# Side-chain swaps in a minibinder against a Paraburkholderia isochorismatase family protein

The target, an isochorismatase family protein from Paraburkholderia: MTNRHDLCAKVLVVVGVITNNSVEATVRMAGNLGFSTYLAANCCFTFDRRDWNGNLRSAEDVHAMSLANLDPEYCTVITAEALVDADK

The 68-residue starting minibinder: SDEERRARLILLKEALSRAFELAEKEPGEAGEFVAAVEIENPNAEELREFLREAAELKAAFVERRRRQ

Folding the sequences together gives this model.
Amino acid sequence: MTNRHDLCAKVLVVVGVITNNSVEATVRMAGNLGFSTYLAANCCFTFDRRDWNGNLRSAEDVHAMSLANLDPEYCTVITAEALVDADK
Amino acid sequence: SDEERRARLILLKEALSRAFELAEKEPGEAGEFVAAVEIENPNAEELREFLREAAELKAAFVERRRRQ
Repeated sequence: MTNRHDLCAKVLVVVGVITNNSVEATVRMAGNLGFSTYLAANCCFTFDRRDWNGNLRSAEDVHAMSLANLDPEYCTVITAEALVDADK
Repeated sequence: SDEERRARLILLKEALSRAFELAEKEPGEAGEFVAAVEIENPNAEELREFLREAAELKAAFVERRRRQ
């Protein structure tokens, strides 16, 4: 469910670094502007990071949390293979 | 044009590759790079190749990081 009603006809796929920084910011902006936005999870990465309580979180955990924060409100998370194989 | 889209995707892949290389050299200080690519034709070979190559770059980076 999205609050923006998909006001823009354009469809985007987002890739990049760092998942929880610029990638998340771009996805949130695109979703808020009404783009139908896909995020290719296996085309993004991040790093180990201490959380606010000082606990070290693995890059994998940080990445997974960012995806959970974004899907489904701002994007649909896919793999690159899902888009490539849709043709079949 | 299709040629212009291919050229742009090649440049984006090169930029993404450099971002991965920077991340290896300076973990935690890696430059930010994001590509938001319009899907005009999901069957376009150049888009599919770009996504495949981006996924391969990440997979290689993850593997090298695991070995450090």

The site centred on a hydrophobic target strand running from Val11 to Val17, which the binder's own strand joined through backbone hydrogen bonds. Just before that pairing, binder Glu32 reached toward target Ile18, Asn21 and Ser22. The binder's two helices covered a neighbouring, largely nonpolar surface that included target Cys43, Phe45, Phe47 and Leu83.

All structures and binding effects described here were predicted rather than measured.

## Round 1: glycine 31 to methionine and alanine 54 to tryptophan

This variant was predicted to lose a great deal of affinity relative to the starting design. Binder Gly31, in a loop, had grazed target Val17, while Ala54, in the second helix, had rested on target Cys43. Afterwards the binder could not be placed reliably. Tryptophan may have overfilled alanine's space, but the effects of the two swaps could not be separated.

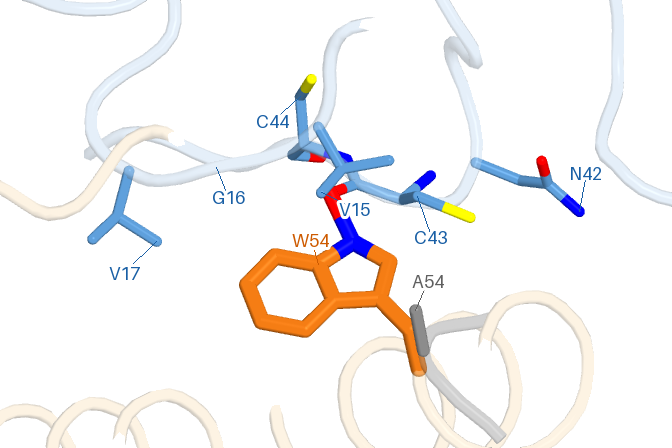
Alanine 54 to tryptophan, with the old side chain gray, the new one orange, and target residues including Val15, Val17 and Cys43 blue. Throughout, dashed lines are the polar contacts of just the one model drawn; the description keeps to bonds found in a majority of the models.

## Round 2: glutamate 32 to methionine

With this swap, the modelled complex seemed far more loosely bound. From its loop, binder Glu32 had hydrogen-bonded to the backbone of target Ile18 and Ser22 and to the side chains of Asn21 and Ser22. Methionine gave no dependable binding arrangement, probably because it could not replace a carboxylate as a hydrogen-bond acceptor.

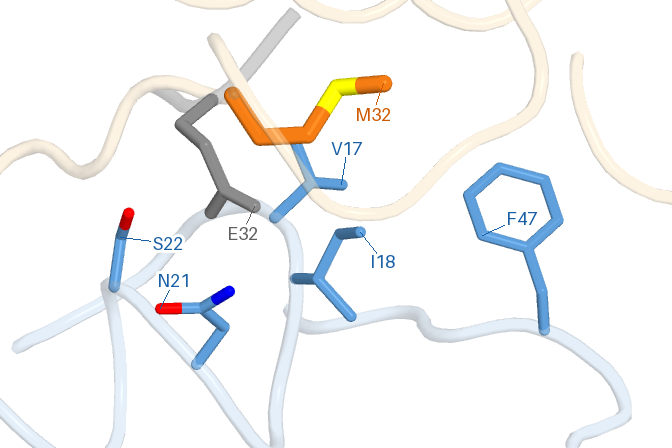
Glutamate 32 to methionine, with target Val17, Ile18, Asn21, Ser22 and Phe47.

## Round 3: valine 37 to threonine

Predicted affinity went down sharply. This binder strand position kept its backbone hydrogen bond to target Val13. Elsewhere, binder Leu51 gained target Ala80, but binder Ile39 left target Leu12 and binder Arg65 lost its salt bridge to target Asp48. Threonine has nearly valine's shape, so the cost may have come from putting a hydroxyl in nonpolar surroundings.

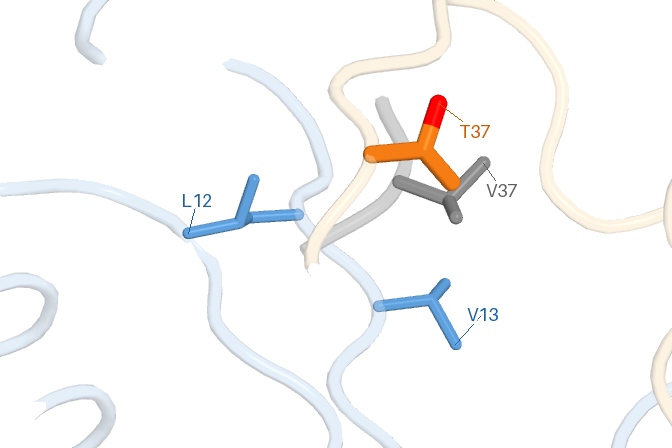
Valine 37 to threonine, with target Leu12 and Val13.

## Round 4: valine 37 to glutamate

Binding probably deteriorated, by the prediction, though less than with threonine. The backbone bond to target Val13 again survived, while binder Ile39 left target Leu12 and binder Arg65 lost its salt bridges to target Asp48 and Glu60. Polarity again seemed unwelcome, but the contacts did not explain why a charge cost less than a hydroxyl.

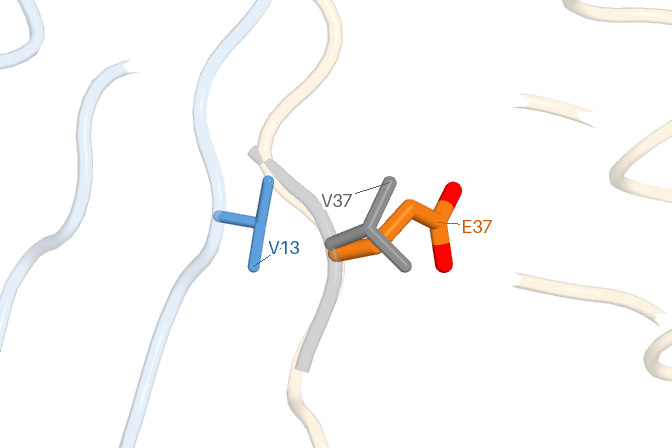
Valine 37 to glutamate, with target Val13.

## Round 5: alanine 54 to aspartate

The aspartate variant was expected to lose much of its affinity. Where binder Ala54 had sat against target Cys43, no trustworthy interface emerged. Burying a carboxylate means stripping away its water, and this close, nonpolar contact probably offered nothing in return.

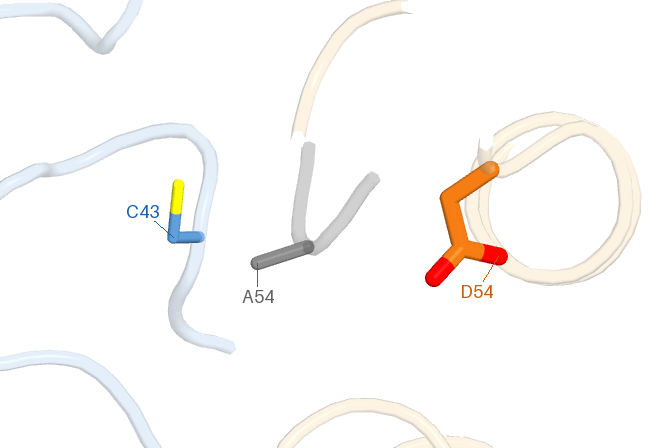
Alanine 54 to aspartate, with the variant laid onto the earlier design's pose beside target Cys43.

## Round 6: glycine 31 to valine and alanine 35 to histidine

With both swaps, the computed complex seemed much more loosely bound. Binder Gly31 had lain at the fringe of target Val17, and binder Ala35 had paired with the backbone of target Val15. The variant's placement was too uncertain to read contacts from. A bulky ring might have disturbed the strand pairing, though this round alone could not assign blame.

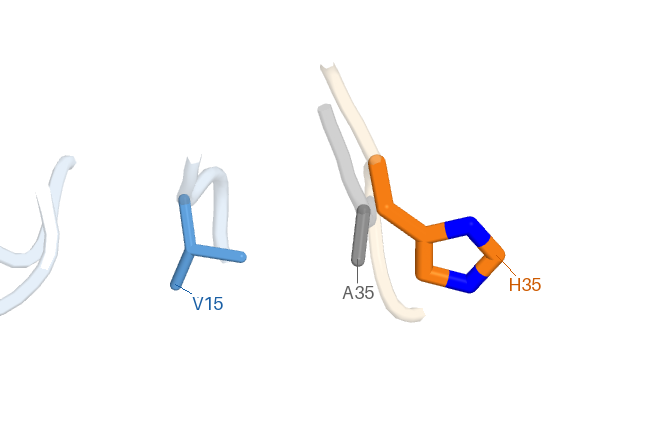
Alanine 35 to histidine, with target Val15.

## Round 7: phenylalanine 20 to tyrosine

Predicted affinity went up, and this variant replaced the starting design as the current lead. In the binder's first helix, Tyr20 lay against target Val17 and Phe45 as phenylalanine had, and binder Val62 and Arg65 now reached Phe45 too. The hydroxyl showed no hydrogen bond to the target, so the gain may have come from closer packing around that target ring.

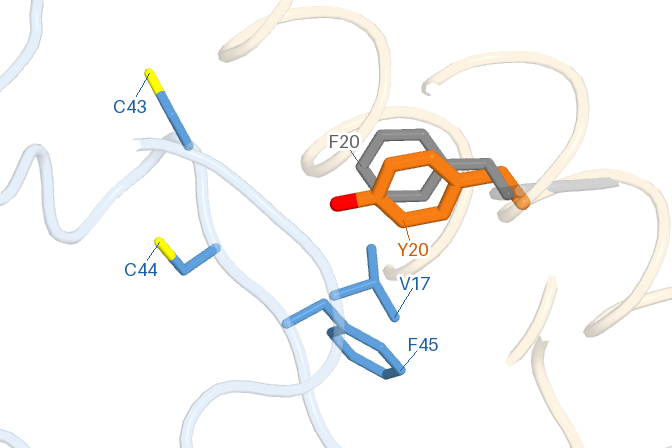
Phenylalanine 20 to tyrosine, with target Val17, Cys43, Cys44 and Phe45.

## Round 8: alanine 55 to arginine and alanine 60 to arginine

Modelled binding deteriorated badly against the current lead. In the binder's second helix, Ala55 had only brushed the target, whereas Arg55 leaned on target Asn42, Ala80 and Glu81 and formed a salt bridge with the last. Position 60 had no lasting contact either way. The added contacts did not explain the loss, and a new salt bridge was evidently no guarantee of improvement.

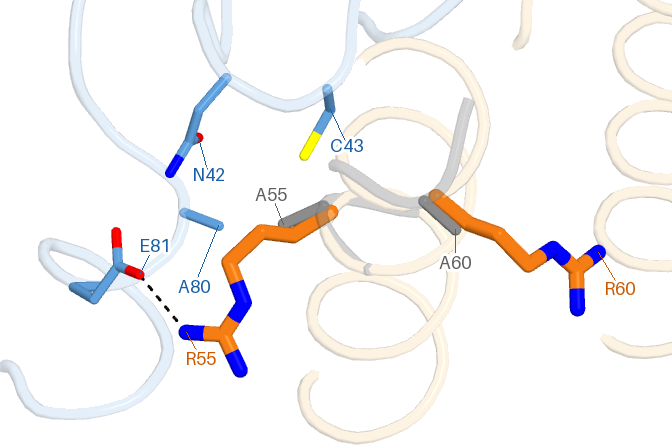
Alanines 55 and 60 to arginine, with target Asn42, Cys43, Ala80 and Glu81.

## Round 9: glutamate 32 to isoleucine

This variant was predicted to lose affinity heavily. Binder Glu32's hydrogen bonds to target Ile18, Asn21 and Ser22 gave way to a complex with no credible geometry. Branched isoleucine had fared like flexible methionine, which suggested that the missing polar group mattered more than the replacement's shape.

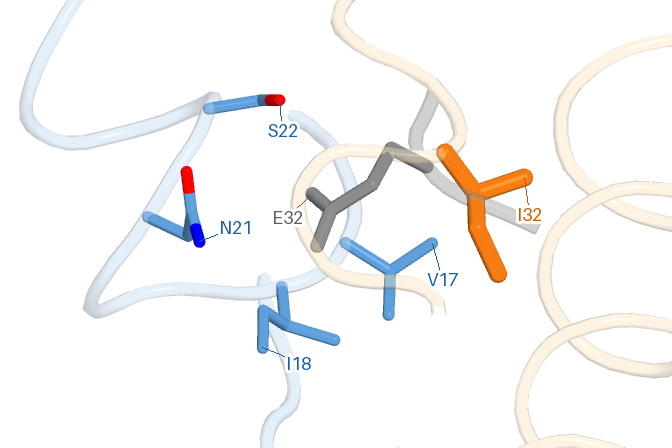
Glutamate 32 to isoleucine, with target Val17, Ile18, Asn21 and Ser22.

## Round 10: valine 37 to threonine on the Tyr20 design

With threonine in this background, the predicted complex again seemed far more loosely bound. The backbone bond to target Val13 held, and this time no other contacts changed. That pointed to the side chain itself, perhaps its polarity, more than to the contacts lost in round 3.

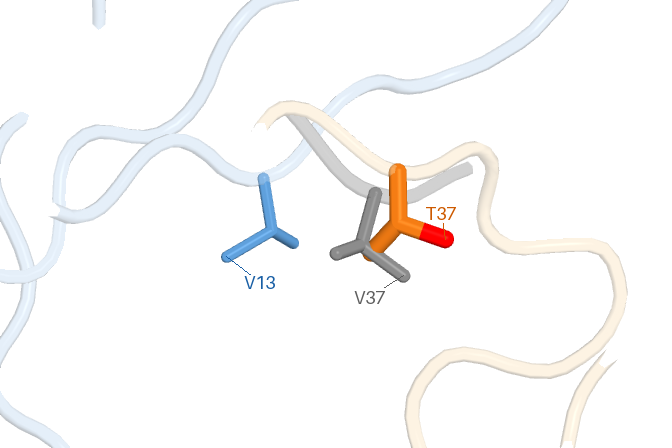
Valine 37 to threonine, with target Val13.

## Round 11: alanine 35 to isoleucine

Predicted affinity fell steeply. Binder Ile35 still paired with target Val15, and nearby binder residues gained contacts along target Gly16 to Ile18. However, binder Tyr20 and Ala23 came off target Phe45 and Phe47, respectively. The larger side chain may have been accommodated at the expense of the first helix's packing.

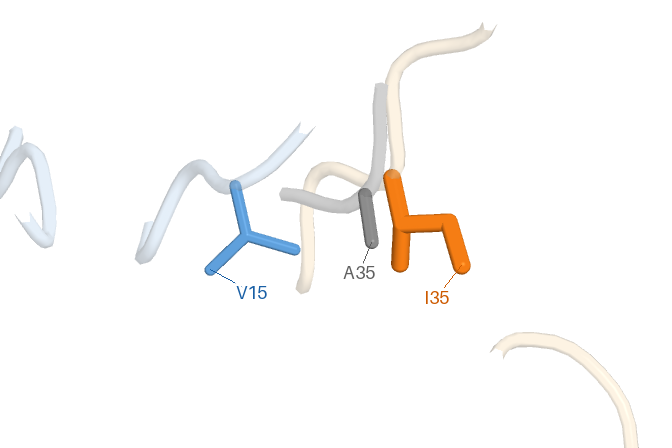
Alanine 35 to isoleucine, with target Val15.

## Round 12: proline 42 to asparagine

Binding, as computed, probably persisted about unchanged, and the swap was not kept. Binder Pro42 had skimmed target Leu83 from a loop, and asparagine found no steady partner. The salt bridge from binder Glu38 to target Lys10 also disappeared, suggesting that it had contributed little.

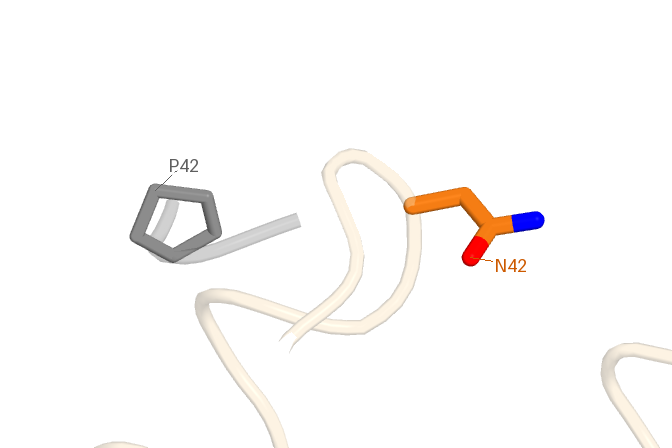
Proline 42 to asparagine, with the old binder laid onto the new pose and no target residue near enough to draw.

## Round 13: lysine 58 to isoleucine

The variant was expected to suffer a large loss of affinity. Binder Lys58 had stretched from the second helix along target Asn42, Cys44 and Phe45, hydrogen-bonding to the backbone of Ala41 and Cys44. Isoleucine instead met target Gly16, Val17, Cys43 and Phase45 as the binder shifted, and binder Tyr20 lost its hold on target Val17 and Phe45. The lysine's amino group had probably helped fix the binder's position.

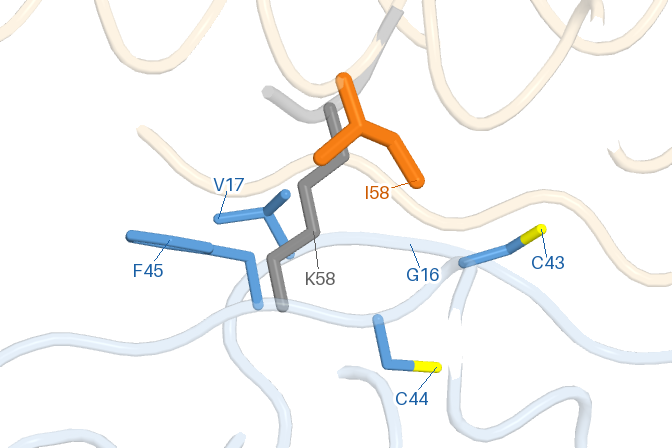
Lysine 58 to isoleucine, with the old binder laid onto the new pose near target Gly16, Val17, Cys43, Cys44 and Phe45.

## Round 14: asparagine 43 to threonine

With this swap, the modelled complex seemed much less tightly bound. Binder Asn43 had made only glancing contact with target Ala86 and Lys88, and threonine made none consistently. Binder Ala23 and Ile39 lost packing on target Phe47 and Val11, respectively. The local contacts hardly explained so large an effect, but asparagine may have supported a loop conformation that branched threonine disfavored.

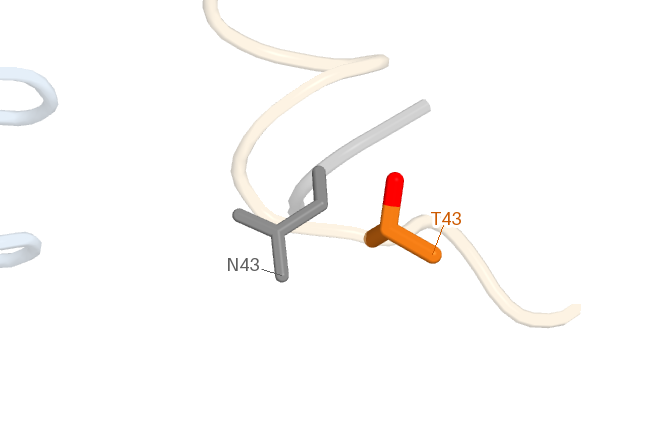
Asparagine 43 to threonine, with the old binder laid onto the new pose and no target residue close enough to show.

## Round 15: glycine 31 to valine

Predicted affinity rose, and Val31 joined Tyr20 in the current lead. Glycine had grazed target Val17, and valine lightly touched both Val17 and Ile18. Some contacts elsewhere lapsed, including binder Glu38's salt bridge to target Lys10, so the interface offered no clear explanation. Valine may have stiffened the binder's loop. The result also made His35 the likelier culprit in round 6, although that design lacked Tyr20.

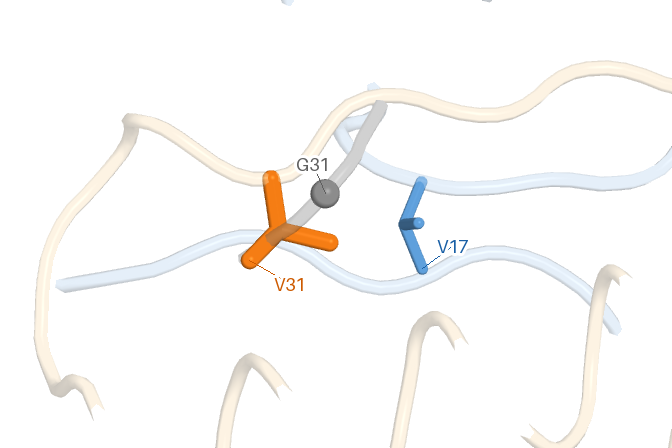
Glycine 31 to valine, with target Val17.

## Round 16: phenylalanine 33 to tyrosine and alanine 36 to valine

Binding probably improved, according to the prediction, and both strand swaps were carried forward. Binder Tyr33 kept the backbone bond to target Val17. Binder Ala36 had scarcely reached the target, whereas Val36 packed against target Leu12. Binder Glu38, Glu40 and Pro42 gained packing along target Lys10 to Leu12, while binder Ile39 lost its packing on that strand. Valine's preference for strands and its larger nonpolar surface may have helped, but neither swap was tested alone.

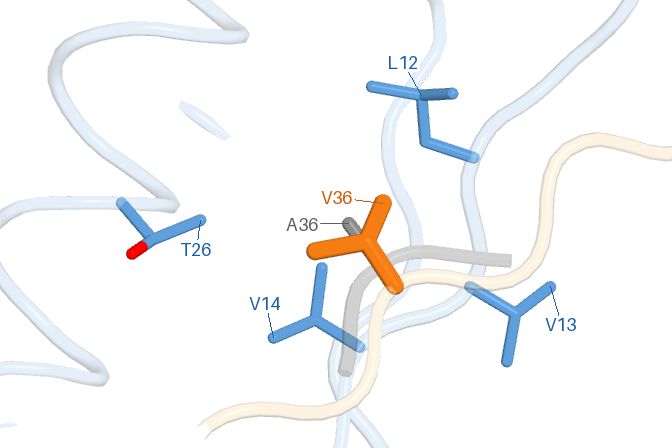
Alanine 36 to valine, with target Leu12, Val13, Val14 and Thr26.

## Round 17: alanine 35 to arginine and glutamate 38 to tryptophan

This variant was predicted to lose much of the current lead's affinity. Binder Arg35 traded the backbone bond with target Val15 for a hydrogen bond to target Thr26. Binder position 38, formerly against target Lys10 and Leu12, now bonded to Leu12's backbone, and binder Glu32 lost its bonds to the backbone of target Ile18 and Ser22. The strand pairing appeared to have rearranged, though either swap could have been responsible.

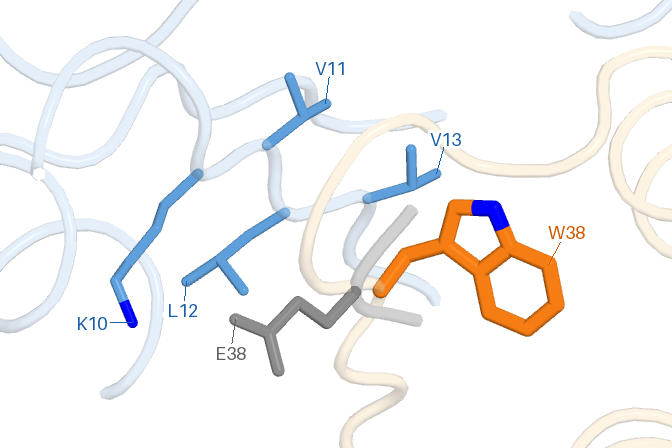
Glutamate 38 to tryptophan, with target Lys10, Val11, Leu12 and Val13.

## The resulting design

The best design came from round 16 and carried Tyr20, Val31, Tyr33 and Val36. It was predicted to bind far better than the start, through a confidently modelled interface.

Its sequence: SDEERRARLILLKEALSRAYELAEKEPGEAVEYVAVVEIENPNAEELREFLREAAELKAAFVERRRRQ

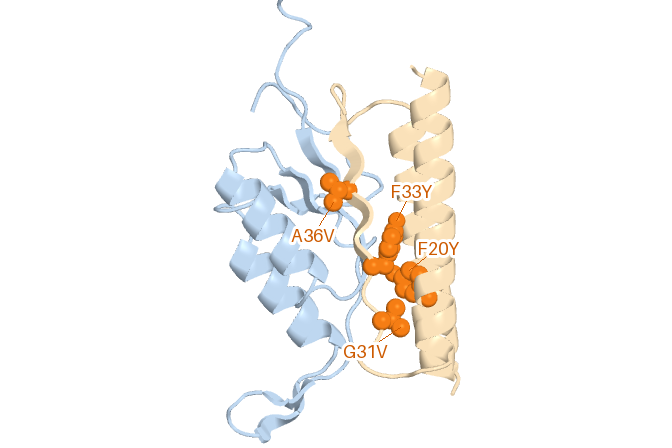
The whole final complex, with the target pale blue, the binder pale orange and the side chains that differ from the start as orange spheres.

## What this target wants from a binder

The predictions favored a binder strand whose positions 33, 35, 37 and 39 paired with the backbone of target Val17, Val15, Val13 and Val11. Side chains mattered even where those bonds survived. Valine at binder position 37 did better than either polar replacement, and every variant that enlarged binder Ala35 fared much worse, although only isoleucine was tested alone.

Two polar binder residues appeared to anchor the complex: Glu32, with its carboxylate at target Ile18, Asn21 and Ser22, and Lys58, with its amino group at the backbone around target Cys44. The target's Phe45 and Phe47 patch was covered by binder aromatics, Phe61 and preferably tyrosine at 20. The predictions also favored valine at binder position 31, and Tyr33 with Val36 as a pair.

On this evidence, the binder changes to avoid were nonpolar replacements at 32 or 58, polar ones at 37, bulk at 35, an acid or possibly bulk at 54, threonine at 43, and paired arginines at 55 and 60. The predicted gains came from modest additions that left the strand pairing and both polar anchors in place.